Client: My target is ribonuclease P from Thiomonas: MNIEMLRQPDAFAALFAARYFQQAEFRLHYRAAPAEWLQGDAAPRCCWLGLVIPKKFCKAAVRRNLIKRVMRQALRELHLPEFAQMQAPVLMLRLTRKLPTDFRSARSPALLAYVQQAVNALLKAWIERTVILAERGSA

My starting nanobody is: EVKLVESGGGLVQPGGSLRLSCAASGSNVSFKVMGWYRQTPGKQRDLVADIYRNGKAYYGDSVKGRFTISRDNTKNTVYLQMNSLKPEDTAVYYCYGVDNDYDAYWGQGTQVTVSS

Backbone model:
Amino acid sequence: MNIEMLRQPDAFAALFAARYFQQAEFRLHYRAAPAEWLQGDAAPRCCWLGLVIPKKFCKAAVRRNLIKRVMRQALRELHLPEFAQMQAPVLMLRLTRKLPTDFRSARSPALLAYVQQAVNALLKAWIERTVILAERGSA
Amino acid sequence: EVKLVESGGGLVQPGGSLRLSCAASGSNVSFKVMGWYRQTPGKQRDLVADIYRNGKAYYGDSVKGRFTISRDNTKNTVYLQMNSLKPEDTAVYYCYGVDNDYDAYWGQGTQVTVSS
């Protein structure tokens, strides 16, 4: 699955009002892309992904980057028959509060497993919602 | 506490126009983005339009070319000019804003009805 990263800060701001799922310290916002994102110089359509790990919740830059890699990889590994039928979904994964103090090392394998489990739960919830909406049709 | 207050909804004939306004009440909060969603019964909220502090605006496909969003940063107010209205534009229109701390705020909604 192709992932296009949201690089501009202003594009992230609108996603904070979008629908979301919460799992532990992590939140997944989702919506359809605005029409302007699909026109002109549009990249190949796949999935637009924003990642938000605020410094106030995770001070070490190395740790923030590792968490972002886990988040991105979880999306790439997702099997999405229903996702492939959706046009250009826009997703934002964010940390909404500090992680448990048991993860002191910036490279803790336990931290990465914790993040993986939470992100996989969020993606599963989003897929299940998408399937329910597809079964109801467009009415 | 910050509240968003919509105004300007109502009943209009097809082909008519309406102008929606939404102002932040009782606050000096600054919004990174302000905009509008709409919802018909039994459906998800759909993006209508939003506009960033610098004036960059985005529109839903079904309203592009007919609706124009604008904002007054000094009044913390967003406007939606709706022209060439169609029956399918009938919905509750919700104002939203996202502040500098990325907190989202929603209005109570205003009904727009397009009917002959």

How does it sit?

Consultant: The structures and outcomes here all come from computed predictions, with nothing measured. Numbering runs sequentially along each chain, without an antibody scheme.

The binder's Lys32 and Val33 in CDR1, Tyr96, Val98, Tyr102 and Ala104 in CDR3, and framework Trp106 cover a nonpolar helix face formed by target Ala13, Ala14, Phe16 and Ala17. In CDR2, Asp50 forms a salt bridge with target Arg31, Tyr52 meets target Asp10, and Tyr58 rests against target Pro34, Glu36 and Trp37.

Client: Is the binder weaker or stronger with Y52M?

Consultant: Much weaker, by prediction. Tyr52 lies against target Asp10 and hydrogen-bonds to the backbone of Asp10 and Ala14. With methionine, no reliable placement emerges, suggesting that a flexible chain cannot replace the ring.

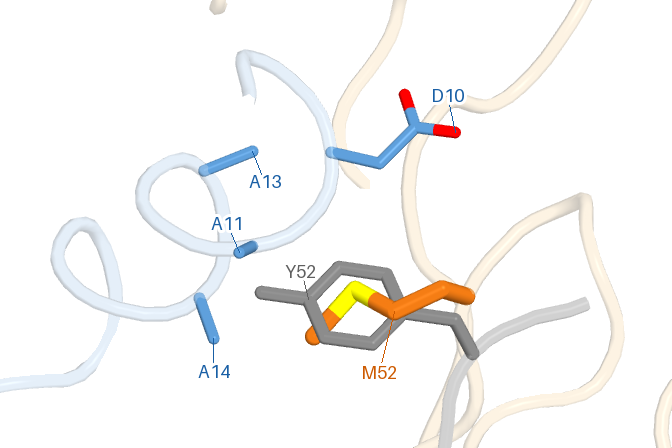
Y52M beside target Asp10 and Ala14, with the old side chain gray, the new one orange and target residues blue. Each close-up shows one of several predicted models, with close polar atoms joined by dashes; the text goes by what most predictions agree on, which may be fewer bonds.

Client: What follows from K32L, V33Y and Y58K?

Consultant: Decline, predicted to be steep. Binder Lys32 and Val33 touch the target helix, and Tyr58 the patch around target Trp37. The variant has no dependable fit. Tyrosine may crowd the helix, but no edit is isolated.

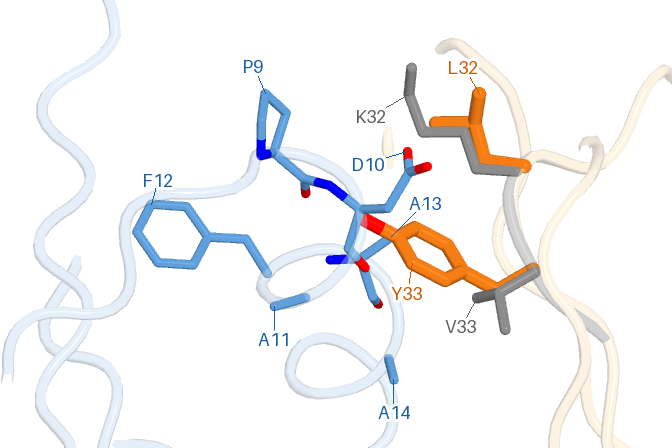
V33Y and K32L near target Ala13 and Ala14, overlaid on the incumbent's pose.

Client: I need at least the incumbent's binding. Does V33I with N54Y and K56R clear that bar?

Consultant: No, it is predicted to fall far short, with its placement uncertain. Binder Val33 touches the helix, Asn54 only grazes target Asp10, and Lys56 has no steady partner. All three grow, but the contacts identify no culprit.

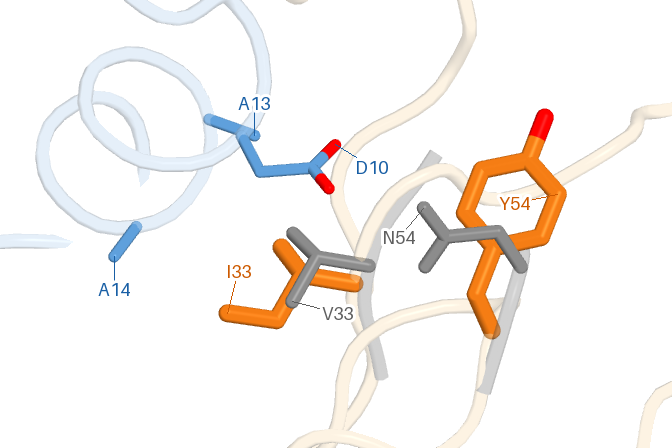
V33I and N54Y beside target Asp10, Ala13 and Ala14.

Client: Weaker or stronger with Y102E?

Consultant: Stronger in the prediction, so this becomes the incumbent. Tyr102 touches target Ala13 and Phe16; glutamate keeps only Phe16, while binder Lys64 gains contact with target Ala35. A slimmer polar side chain may suit this spot, though the contacts don't fully explain why.

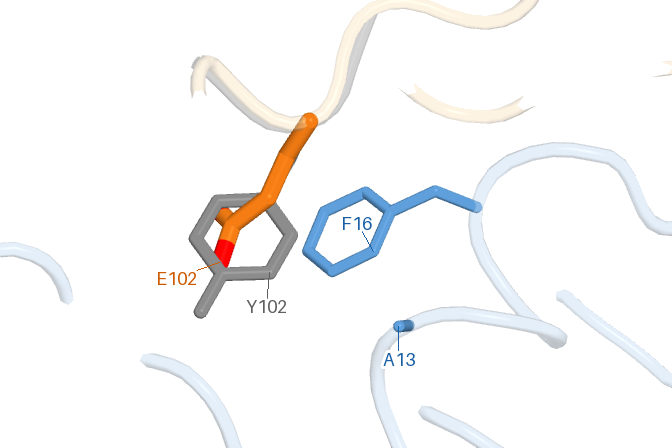
Y102E beside target Ala13 and Phe16.

Client: Give me a verdict on V33Y, Y58M and V98L together.

Consultant: Decline, and a large computed one. Binder Val33 and Val98 meet target Ala13 and Phe16 respectively, and Tyr58 meets the Trp37 patch. The variant finds no convincing position, perhaps through crowding at the helix or loss of the ring at 58.

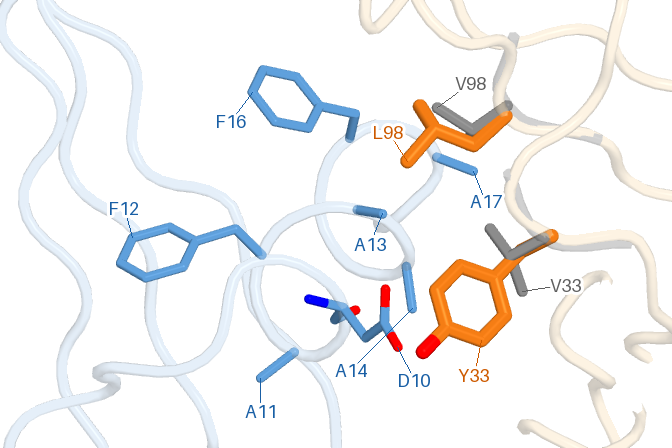
V33Y and V98L near target Ala13 and Phe16, overlaid on the incumbent's pose.

Client: Does D50F with Y58M and A104V at least match the incumbent?

Consultant: No, predicted binding falls far below it, without a trustworthy arrangement. Phenylalanine cannot keep Asp50's salt bridge to target Arg31. That is a plausible cause, but the side chains facing target Trp37 and Ala17 change too.

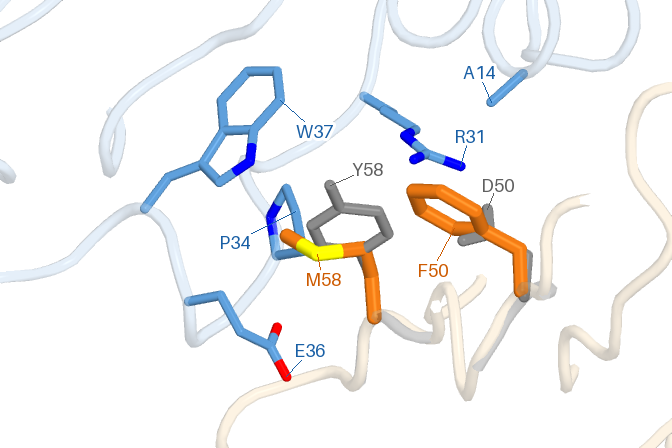
D50F and Y58M near target Arg31 and Trp37, overlaid on the incumbent's pose.

Client: Weaker or stronger with N54Y, Y58Q and Y96L?

Consultant: Far weaker, as modelled, with no clear docking position. The binder gives up rings against target Trp37 and Ala17, and adds one where Asn54 skims target Asp10. Lost aromatic packing may matter, though the effects cannot be separated.

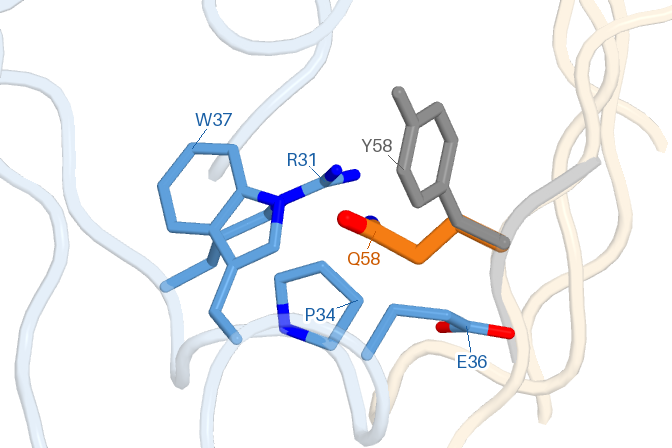
Y58Q near target Pro34, Glu36 and Trp37, overlaid on the incumbent's pose.

Client: How would you sum up E102V?

Consultant: A sharp predicted decline. Glu102 rests on target Phe16, whereas valine leaves the complex uncertain. Having a nonpolar neighbour apparently doesn't make a purely nonpolar side chain suitable here.

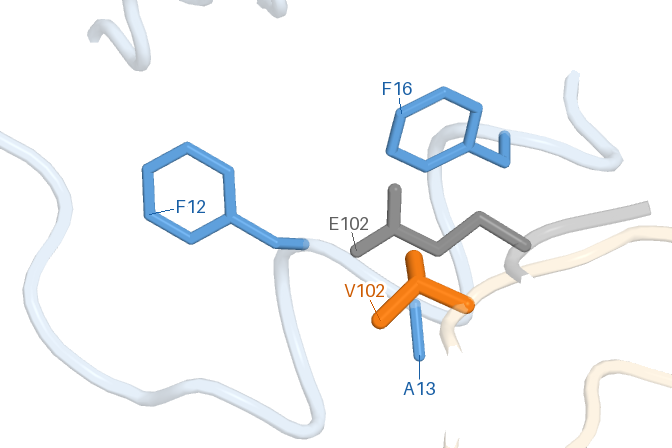
E102V beside target Phe12, Ala13 and Phe16.

Client: Does D50E meet the incumbent's standard?

Consultant: Yes, it is predicted to surpass it, and the edit is carried forward. Glutamate keeps the salt bridge to target Arg31, while binder Leu47 loses its contact with that arginine. The longer side chain may let the charges pair more comfortably.

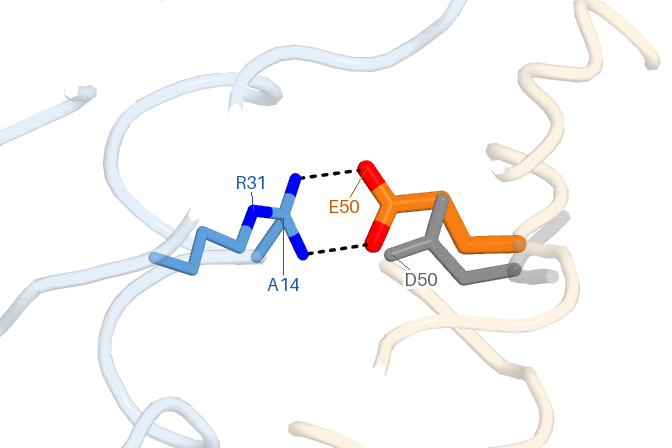
D50E beside target Ala14 and Arg31.

Client: Weaker or stronger with A104L?

Consultant: Weaker, by prediction. Leucine touches target Ala17 just as alanine does, and binder Tyr37 now reaches Ala17 too. Added contact brings no benefit, perhaps because this close approach to the helix suits a small residue.

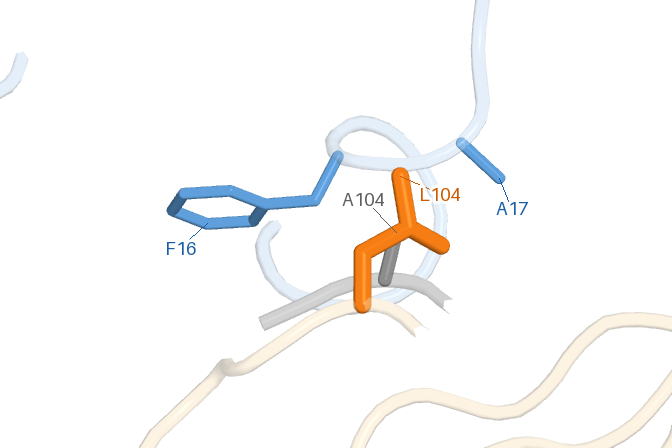
A104L beside target Phe16 and Ala17.

Client: What is the binding consequence of Y52F?

Consultant: None, or nearly none, is predicted, so the incumbent stays. Either ring lies against target Asp10, and binder Leu47 picks up target Pro34. Tyr52 no longer shows its initial hydrogen bonds in the incumbent, which may explain why its hydroxyl is dispensable.

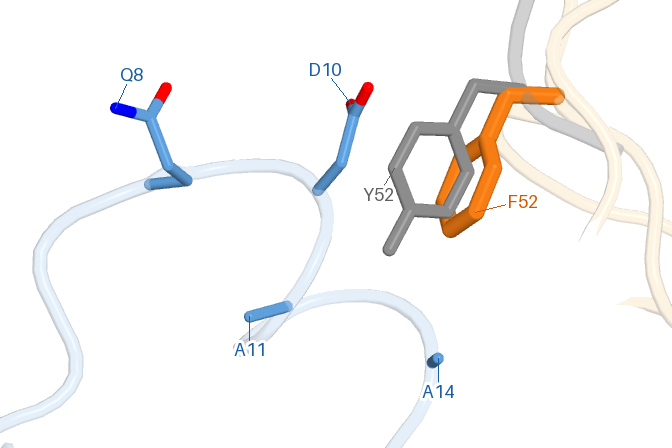
Y52F beside target Asp10 and Ala14.

Client: Does Y52F combined with Y58W and E102T clear the bar?

Consultant: Yes, it exceeds it in the prediction, and all three enter the incumbent. Phe52 touches target Ala14 as well as Asp10. Trp58 keeps target Pro34, Glu36 and Trp37 and adds Asp10 and Ala11, while Thr102 stays on target Phe16.

Elsewhere, binder Lys56 gains a hydrogen bond to target Gln8, and binder Gln44 and Leu47 reach target Arg129 and Pro34 respectively. The broader tryptophan ring may help by spanning two patches, but the credit belongs to the combination.

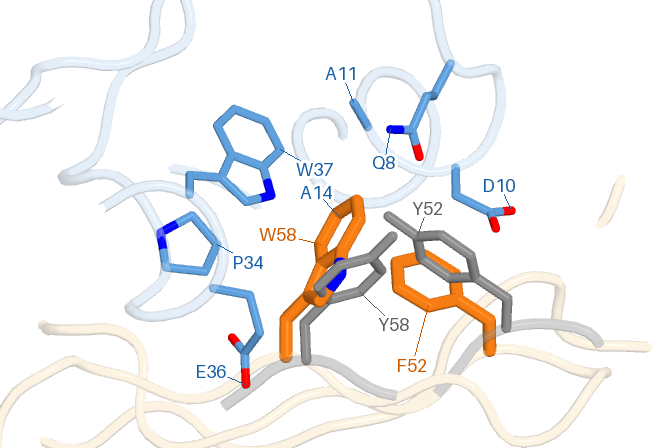
Y58W and Y52F among target Asp10, Ala11, Ala14, Pro34 and Trp37.

Client: Weaker or stronger with F52S, K56L and A57R?

Consultant: Much weaker, as computed, with no settled fit. Serine removes the ring against target Asp10 and Ala14. Leucine cannot make Lys56's salt bridge to target Asp10 or its hydrogen bond to Gln8. Arginine adds bulk where Ala57 brushes target Glu36. Any could contribute.

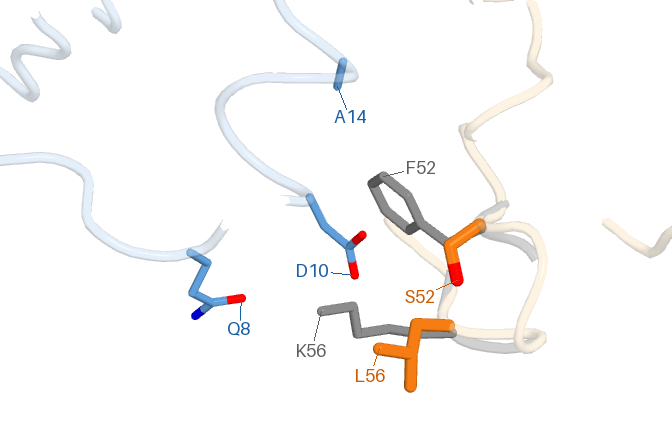
K56L and F52S near target Gln8, Asp10 and Ala14, overlaid on the incumbent's pose.

Client: And a verdict on F52H?

Consultant: Decline, predicted to be severe. Phe52 covers target Asp10 and Ala14, but with histidine the binder cannot be placed reliably. A smaller, more polar ring seems inadequate.

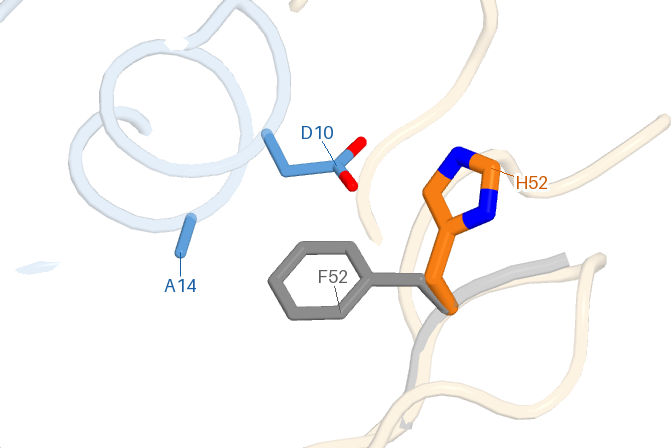
F52H near target Asp10 and Ala14, overlaid on the incumbent's pose.

Client: Do V33M, F52W and T102V keep up with the incumbent?

Consultant: No, expected binding is far poorer, and the arrangement is unresolved. Binder Val33 and Phe52 both grow beside target Ala14, and Thr102 loses its hydroxyl beside target Phe16. Valine at 102 also fares badly alone, though crowding could contribute here.

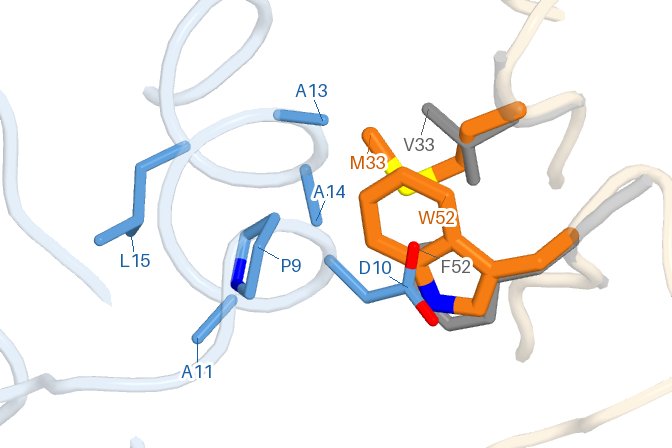
F52W and V33M near target Asp10, Ala13 and Ala14, overlaid on the incumbent's pose.

Client: Weaker or stronger with E50D, F52Y and D101P?

Consultant: Far weaker in the prediction, with no credible placement. Two edits restore earlier residues facing target Arg31 and Asp10, one undoing a gain. Binder Asp101 has no consistent target contact, but proline could distort CDR3. The cause remains open.

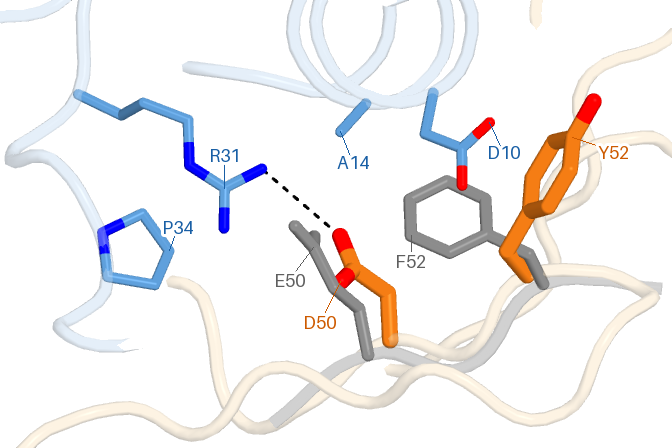
F52Y and E50D beside target Asp10, Ala14 and Arg31.

Client: Which design comes out best?

Consultant: The one carrying D50E, Y52F, Y58W and Y102T, predicted to bind far better than the start, with a confidently modelled interface: EVKLVESGGGLVQPGGSLRLSCAASGSNVSFKVMGWYRQTPGKQRDLVAEIFRNGKAWYGDSVKGRFTISRDNTKNTVYLQMNSLKPEDTAVYYCYGVDNDTDAYWGQGTQVTVSS

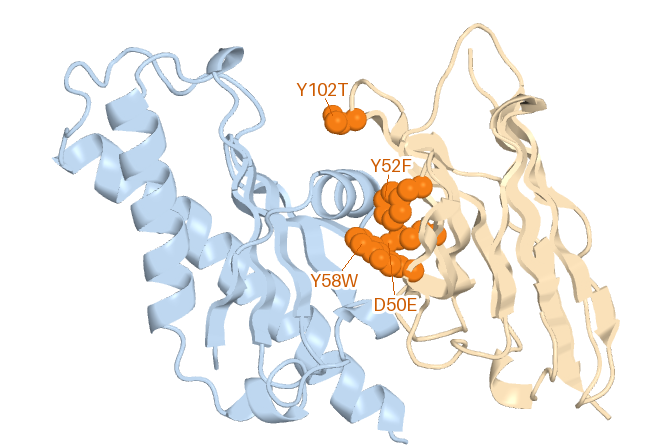
The final complex, with the target pale blue, the binder pale orange and side chains that differ from the start as orange spheres.

Client: What does this target want from a binder?

Consultant: The predictions favor an acid at binder position 50, preferably glutamate, to pair with target Arg31, and phenylalanine or tyrosine at 52 against target Asp10. The best combination has Trp58 spanning the target's Asp10 and Trp37 patches, with Lys56 bonding to target Gln8 and Asp10. Along the helix, they favor polar glutamate or, in combination, threonine at 102 beside target Phe16, and small Ala104 with aromatic Tyr96 and Trp106 over target Ala17. The framework also takes part, with Tyr37, Gln44 and Lys64 meeting target Arg31, Arg19 and Glu36 respectively.

They disfavor methionine or histidine at binder position 52, valine at 102 and leucine at 104. Enlarging Val33 or removing the ring at 58 also looks risky, though that evidence comes only from combined edits.